Biochemist: The site on this PilT domain protein from Nitrospirota mixes oily side chains with lysines and glutamates. How does a small binder cover the first kind without stranding the charges of the second?

The target is: MLFVFVDTSALVAFFDKSDNHHLEAIAKMKVIKQQKIKLLMSDYIFDETVTMVLAKVGHKIAVEVGESILNQHIIKIVSLSDAIKRRAWEYFKRHNDKIYSFTDCTSFVLMEEKGISYYFSFDDDFKRAGFIDIYRRYL

The starting design, a 75-residue minibinder, is: SDEEMLERFLEALAEGENPKLFDVLEIMDFTDADIDRLIEIARRIRAGEVTVDELSREDRKLLRRAFILYRAIFR

This is the structural model for those sequences.
């Protein structure tokens, strides 16, 4: 079973029709579904996604986005362990030469822990961290 | 408004004129059977044969789940 890590930028693009990547996100999700690829995200990504939609769009839509994510089975939501959070904090401290959010660092460490090499994101940070865009594999 | 949004949603289901909606439903784990049922429900409501309140609990839950997704994306 192939897992691909999905981040906030991809989820926001999928749910927000005003996002510059909206149609691209839908097209990519369609291929992911057709190829039976499983997506994985962390609870920190869930938090960031809902919070960003709240700020960008509004509370009612943020609730609807959160409910949609919780009521589906294509994306597995993983709770970050204390060990992963501590490793992410060390990673965050070491990488002052790249502007990674702490959430990004938790994503990278989780991906390493799970042996996940592929990501679905519209941000460059995963590429900079040495992970592989799902586009290169299936698109 | 919510009423206008619901009407657009039911029309999109009944007429099949929004392929993006059907793609999104499939992506988010609606089965072919779920989608067929949603289309049937939408057509009956638009024809005045049934109201949302008259739907079975299962049909209301299915319609609500799909409408939440529609509102999130197509607002």
């Amino acid at each position: 079973m192939l897992f691909v890590f999905v981040d906030t930028s991809a989820l926001v693009a999928f749910f927000d029709k005003s996002d510059n990547h909206h149609l691209e996100a839908i097209a990519k999700m369609k291929v992911i579904k057709q190829q039976k690829i499983k997506l994985l995200m962390s609870d920190y990504i869930f938090d960031e996604t809902v919070t960003m939609v709240l700020a960008k769009v509004g509370h009612k839509i943020a609730v609807e986005v959160g409910e949609s994510i919780l009521n589906q089975h294509i994306i597995k939501i993983v709770s970050l362990s204390d060990a992963i959070k501590r490793r992410a904090w060390e990673y965050f401290k070491r990488h002052n030469d790249k502007i990674y959010s702490f959430t990004d660092c938790t994503s990278f460490v989780l991906m390493e822990e799970k042996g996940i090499s592929y990501y679905f994101s519209f941000d460059d940070d995963f590429k900079r961290a040495g992970f592989i865009d799902i586009y290169r594999r299936y698109l | 408004s919510d009423e206008e949004m619901l009407e657009r949603f039911l029309e999109a289901l009944a007429e099949g004129e929004n392929p993006k909606l059907f793609d999104v439903l499939e992506i988010m784990d609606f089965t072919d059977a779920d989608i067929d049922r949603l289309i049937e429900i939408a057509r009956r409501i638009r024809a005045g044969e049934v109201t949302v309140d008259e739907l079975s609990r299962e049909d209301r839950k299915l319609l609500r789940r799909a409408f939440i997704l529609y509102r999130a994306i197509f607002r």

Structural biologist: It offers helix 2, the following loop and helix 4, with nonpolar residues against target F14 and F15 and salt bridges to target K30, K33, K60 and E64. All the structures and binding effects we discuss are computed, and none is measured.

Biochemist: The start is our working design, then. What happens with V24M and R65L together?

Structural biologist: Computed binding goes down. V24 in helix 2 rests against target F14, and R65 in helix 4 hydrogen-bonds to the backbone of target N71. Leucine's side chain cannot make that bond, but the mutant has no reliable placement, so neither substitution can be singled out. Both are dropped.

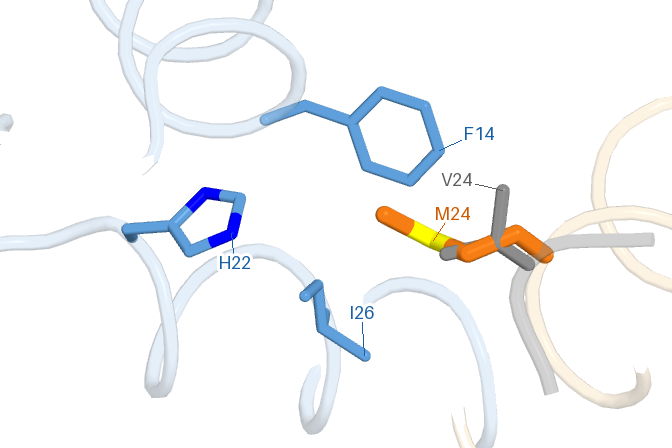
V24M near target F14, H22 and I26, with the old side chain gray, the new one orange and target residues blue. Here and below, any dashes link polar atoms that lie close in one sampled model; the text counts only contacts that most of the models share.

Biochemist: And I73V, in helix 4?

Structural biologist: Computed binding holds about level. Isoleucine reaches target F14 and F15, while the shorter valine reaches only F15. Binder K20 also lets go of target H22, and V24 gains target I26. The extra carbon seems dispensable here, but removing it gains nothing, so I73 stays.

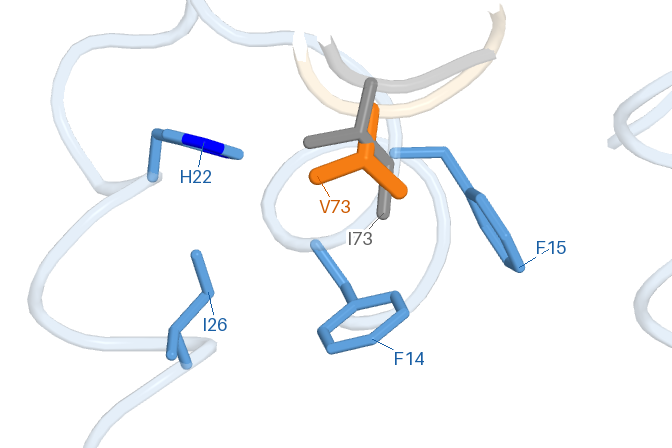
I73V with target F14, F15, H22 and I26.

Biochemist: What does D29N do in the loop after helix 2?

Structural biologist: It leaves computed binding essentially unchanged. The salt bridge to target K33 becomes a hydrogen bond, and asparagine bonds to the backbone of target Q72 as well as H73. A neutral polar group apparently serves as well as the charge. We keep D29.

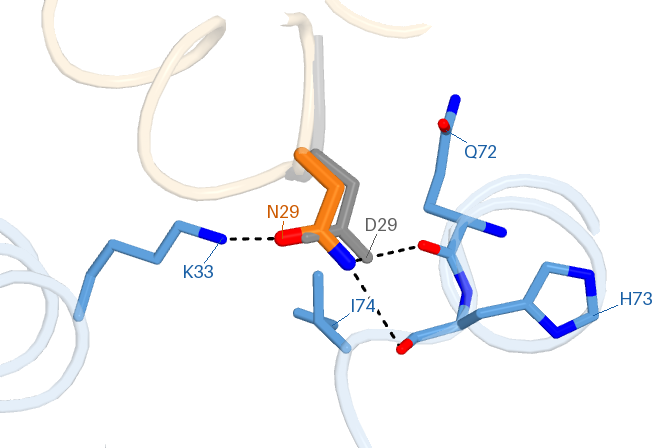
D29N with target K33, Q72, H73 and I74.

Biochemist: How about I27V, in helix 2?

Structural biologist: Computed binding hardly moves. Valine meets the same target residues as isoleucine: F14, M29 and K30. Nearby, binder D29 loses its salt bridge to target K33, while the backbone of binder E26 bonds to that residue. The working design is unchanged.

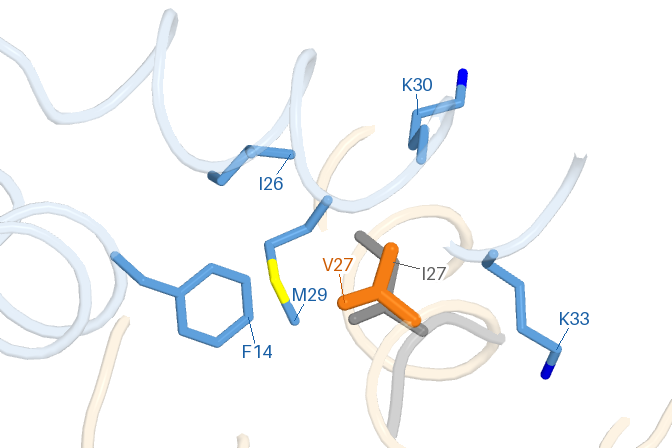
I27V with target F14, I26, M29, K30 and K33.

Biochemist: What about M28W, in the loop?

Structural biologist: Computed binding goes up. Methionine touches target F14, S68 and Q72. Tryptophan keeps those, adds F15, I69 and I74, and hydrogen-bonds to the S68 backbone. Its broad ring probably fills a hydrophobic hollow that methionine only partly occupies, outweighing polar contacts lost by binder D29 and R65. W28 joins the working design.

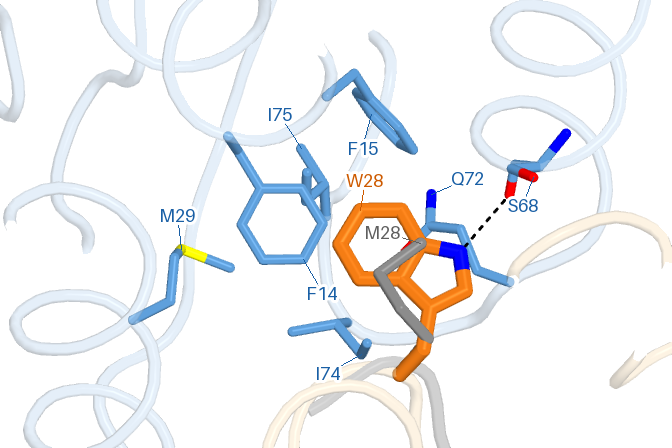
M28W with target F14, F15, M29, S68, Q72, I74 and I75.

Biochemist: D23E lengthens an acid in helix 2. What follows?

Structural biologist: Up goes computed binding, and E23 is carried forward. Both acids form a salt bridge with target K30, so the bridge alone doesn't explain it. Glutamate favors helices more than aspartate does, and its reach may let the neighbors settle differently: binder W28 now meets target M29, although V24 leaves target F14.

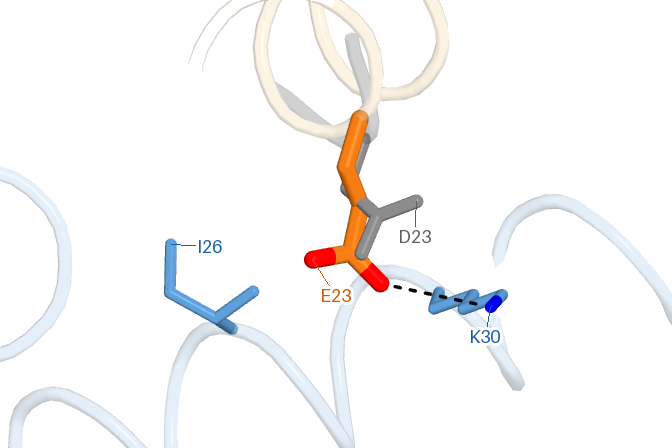
D23E with target I26 and K30.

Biochemist: And R75L, at the binder's C-terminus?

Structural biologist: Computed binding goes down sharply. Arginine bridges to target D16, hydrogen-bonds to the F15 backbone and lies along V57 and I61. Leucine gives up all of that and only grazes target K17. The position seems to need more than a greasy side chain, so we keep R75.

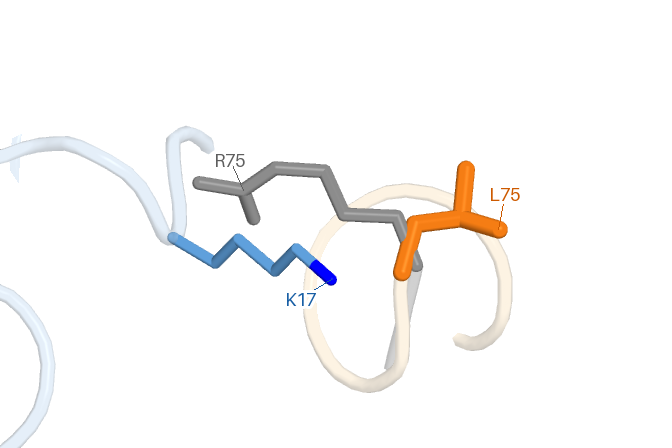
R75L near target K17, with the old binder laid onto the new pose.

Biochemist: What comes of I27A?

Structural biologist: This mutant's computed binding goes up. Even alanine touches target F14, M29 and K30, while binder E23 and E26 gain contact with K30, and V24 with target I26. Perhaps the small, helix-friendly residue lets helix 2 sit closer. Valine's lack of effect would fit, since it retains isoleucine's branch near the backbone. The working design takes A27.

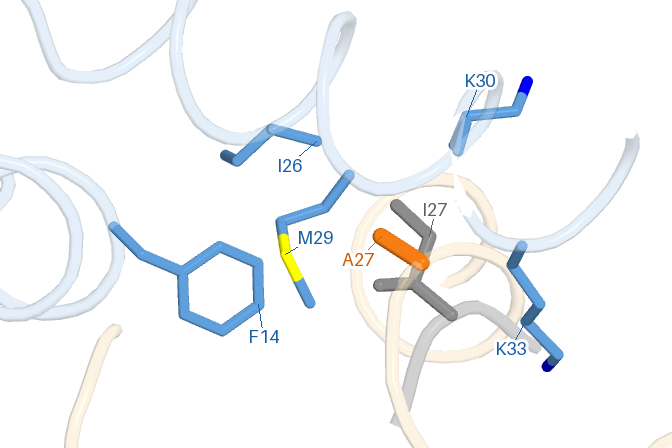
I27A with target F14, I26, M29, K30 and K33.

Biochemist: What do R71E and R75H do as a pair?

Structural biologist: Together they make computed binding go up, and both are retained. In helix 4, position 71 trades a salt bridge with target E64 for one with K60, despite leaving an acid near E64. R75, here close to the like charge of K60, becomes a histidine that keeps the contact with target I61. Less positive charge around K60 may help, but the credit cannot be divided.

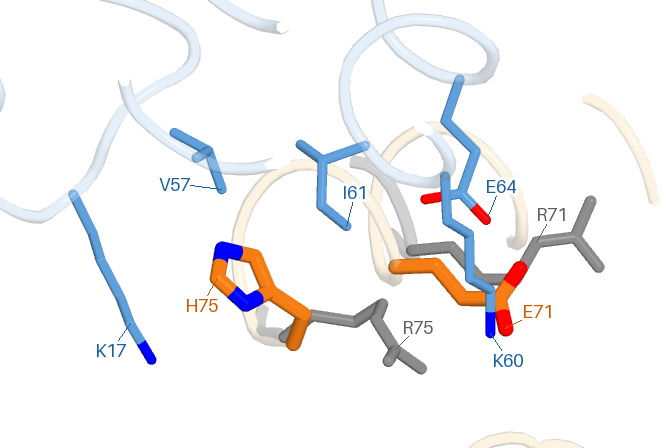
R71E and R75H with target K17, V57, K60, I61 and E64.

Biochemist: Over in helix 1, what about D2W?

Structural biologist: Computed binding goes down a long way, and the prediction no longer settles on a dependable complex. D2 forms a salt bridge with target K60, which tryptophan cannot do. That bridge may anchor this end of the binder, or the bulky ring may be disruptive. D2 remains.

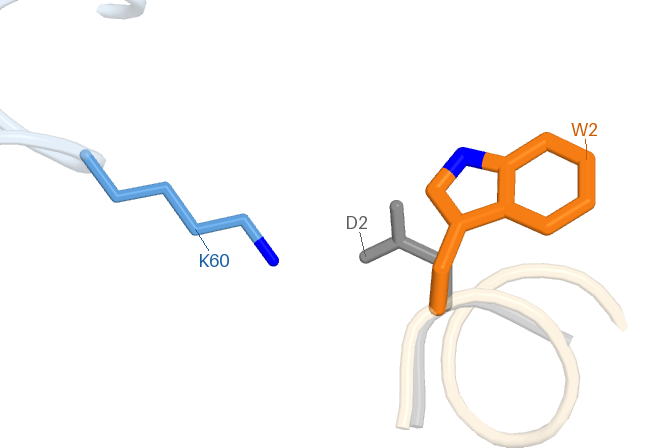
D2W with target K60.

Biochemist: E71K reverses a charge. What is the result?

Structural biologist: There is no real change in computed binding. Lysine gives up the bridge to target K60 and forms one with E64. With opposite charges side by side on the target, either sign finds a partner. This hints that histidine mattered in the earlier pair, though lysine is not arginine. E71 stays.

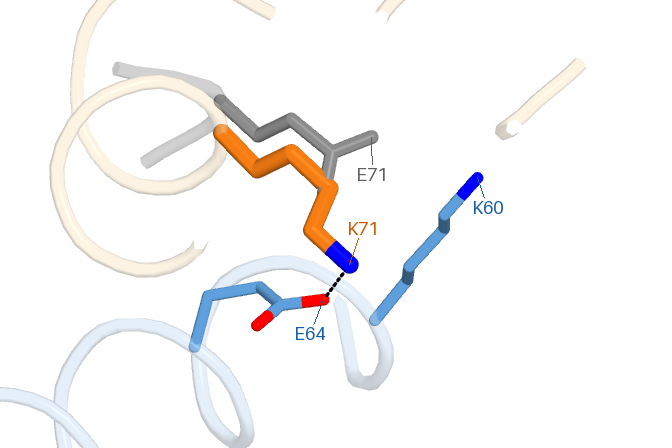
E71K with target K60 and E64.

Biochemist: And L63F with I73V, both in helix 4?

Structural biologist: With these, computed binding goes down. Neither leucine nor phenylalanine at 63 has a lasting target contact, and both residues at 73 touch target F15, so the contacts offer no explanation. I73V alone was neutral, which casts suspicion on L63F, but that was in an earlier design. Neither is adopted.

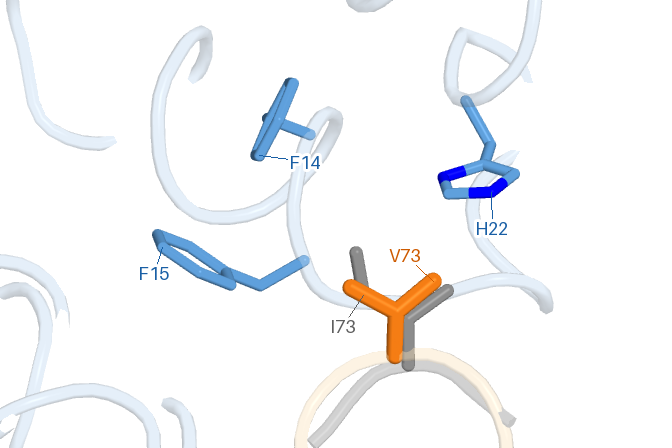
I73V with target F14, F15 and H22.

Biochemist: What about I68S, on the same helix?

Structural biologist: Computed binding stays about where it is. Isoleucine leans against target E64, whereas serine hydrogen-bonds to it, and the backbone bond from binder A72 to E64 disappears. The exchange looks even, suggesting that this position accepts polar or nonpolar contact. We retain I68.

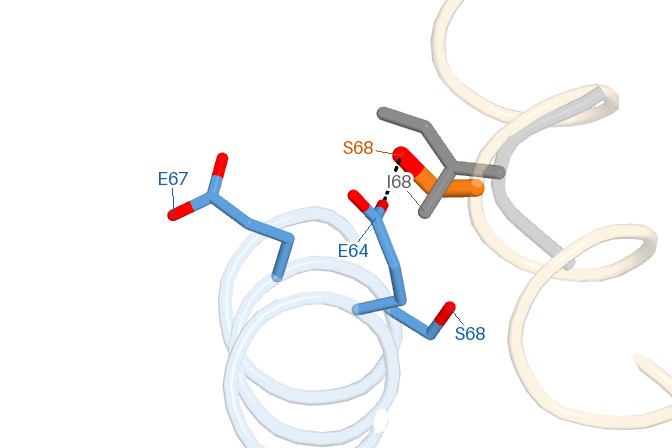
I68S with target E64, E67 and S68.

Biochemist: And R65Q?

Structural biologist: Computed binding is much the same. In the working design, R65 only brushes target N71, and glutamine does likewise, while binder D29 gains contact with target H73. The positive charge appears to contribute little, and the substitution is set aside.

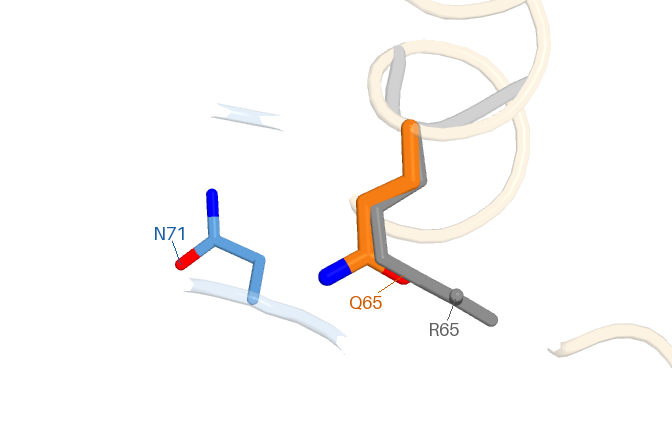
R65Q with target N71.

Biochemist: How does the mutant with E71G and A72M fare?

Structural biologist: Its computed binding goes down steeply. Glycine loses the bridge to target K60 and tends to loosen helices. Methionine reaches target F15, I61, E64 and V65, but binder I73 and H75 lose their contacts with F15 and I61. It may be wedging helix 4 away, though either substitution could be responsible. Both are discarded.

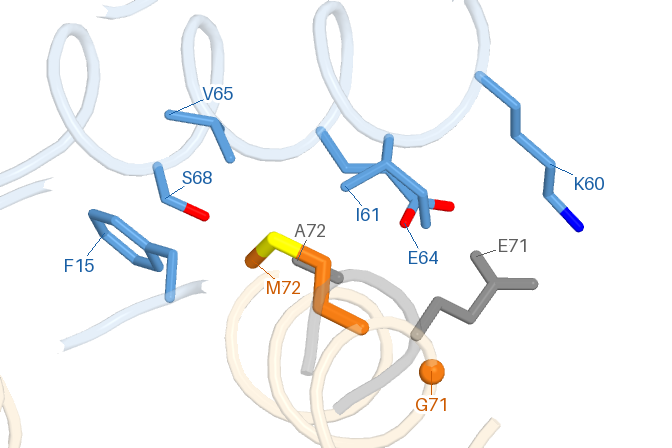
E71G and A72M with target F15, K60, I61, E64, V65 and S68.

Biochemist: What about W28M with A72V?

Structural biologist: Computed binding goes down by a wide margin. Methionine keeps target F14 and Q72 but abandons F15, M29, S68, I69, I74 and I75. Valine adds target F15, I61 and V65, yet loses alanine's backbone bond to E64. Given the earlier gain from M28W, losing the ring is a likely cause, though valine may contribute. W28 and A72 stay.

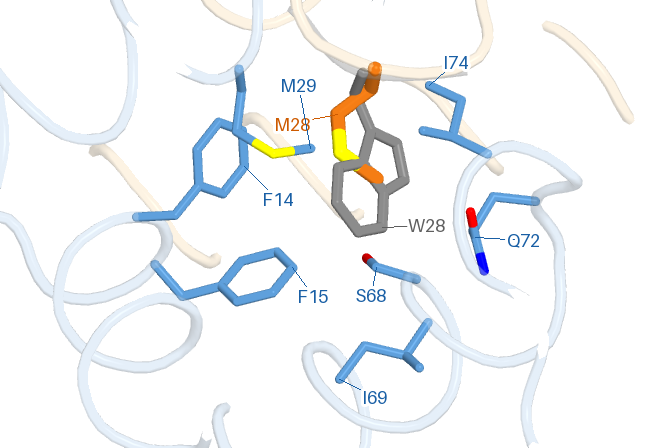
W28M with target F14, F15, M29, S68, I69, Q72 and I74.

Biochemist: What does R65I do?

Structural biologist: Computed binding goes down, although isoleucine makes fuller contact with target N71 than arginine does. The contacts don't account for that. Glutamine was tolerated and leucine belonged to a pair that fell, so this peripheral spot may prefer a polar side chain. R65 is kept.

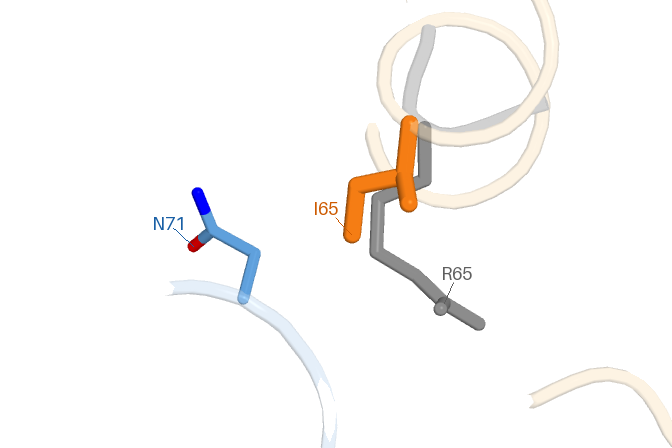
R65I with target N71.

Biochemist: L69I swaps isomers in helix 4. What happens?

Structural biologist: Computed binding goes down markedly. Leucine sits against target F15, while isoleucine only skims F15 and S68. Across the interface, binder E23 also loses its bridge to target K30. Moving the branch toward the backbone probably spoils a close fit and shifts the binder. We keep L69.

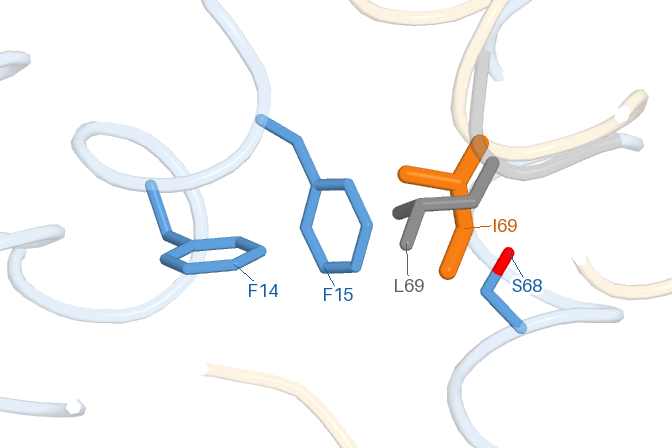
L69I with target F14, F15 and S68.

Biochemist: And H75F?

Structural biologist: Computed binding goes down heavily, so H75 remains. Histidine rests on target I61, and with phenylalanine no trustworthy arrangement emerges. Leucine also fared poorly here, suggesting that the terminus needs a side chain capable of hydrogen bonding, although histidine shows no specific bond to the target.

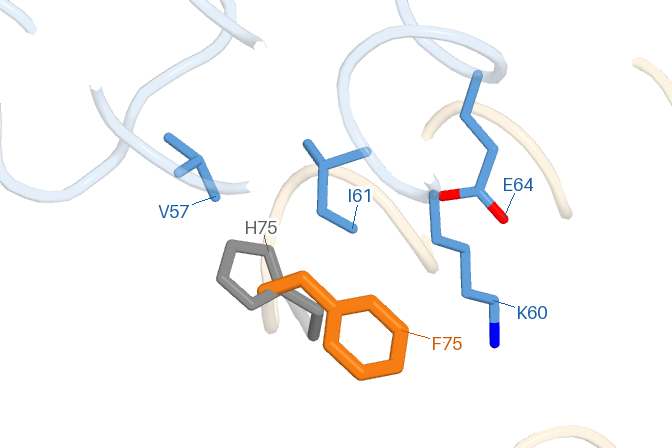
H75F with target V57, K60, I61 and E64, the variant laid onto the earlier design's pose.

Biochemist: Which design comes out best overall?

Structural biologist: The one carrying D23E, I27A, M28W, R71E and R75H. Its computed binding is far above that of the start, and its interface is predicted with confidence.

Its sequence is: SDEEMLERFLEALAEGENPKLFEVLEAWDFTDADIDRLIEIARRIRAGEVTVDELSREDRKLLRRAFILYEAIFH

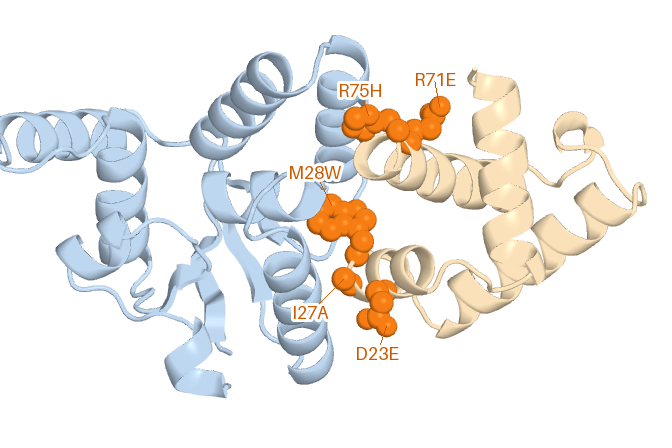
The whole final complex, with the target pale blue, the binder pale orange and side chains that differ from the start as orange spheres.

Biochemist: So what does this target want from a binder?

Structural biologist: The predictions favor a large aromatic residue at binder position 28, filling the hollow around target F14, F15, I69 and I74, with a small alanine beside it at 27 and leucine at 69 against target F15. Around that core, they favor glutamate at 23 for target K30, aspartate at 2 for target K60, and a polar residue such as histidine at 75, beside target I61. Position 71 accepts either charge, 68 accepts serine, and 29 accepted asparagine in the starting design.

The predictions argue against leucine or phenylalanine at 75, isoleucine at 65 or 69, and tryptophan at 2. Glycine at 71 and larger residues at 72 are also suspect, though they appear only in paired substitutions. Extra contact alone does not raise computed binding here: the favored side chains match both the shape and the polarity of their part of the site.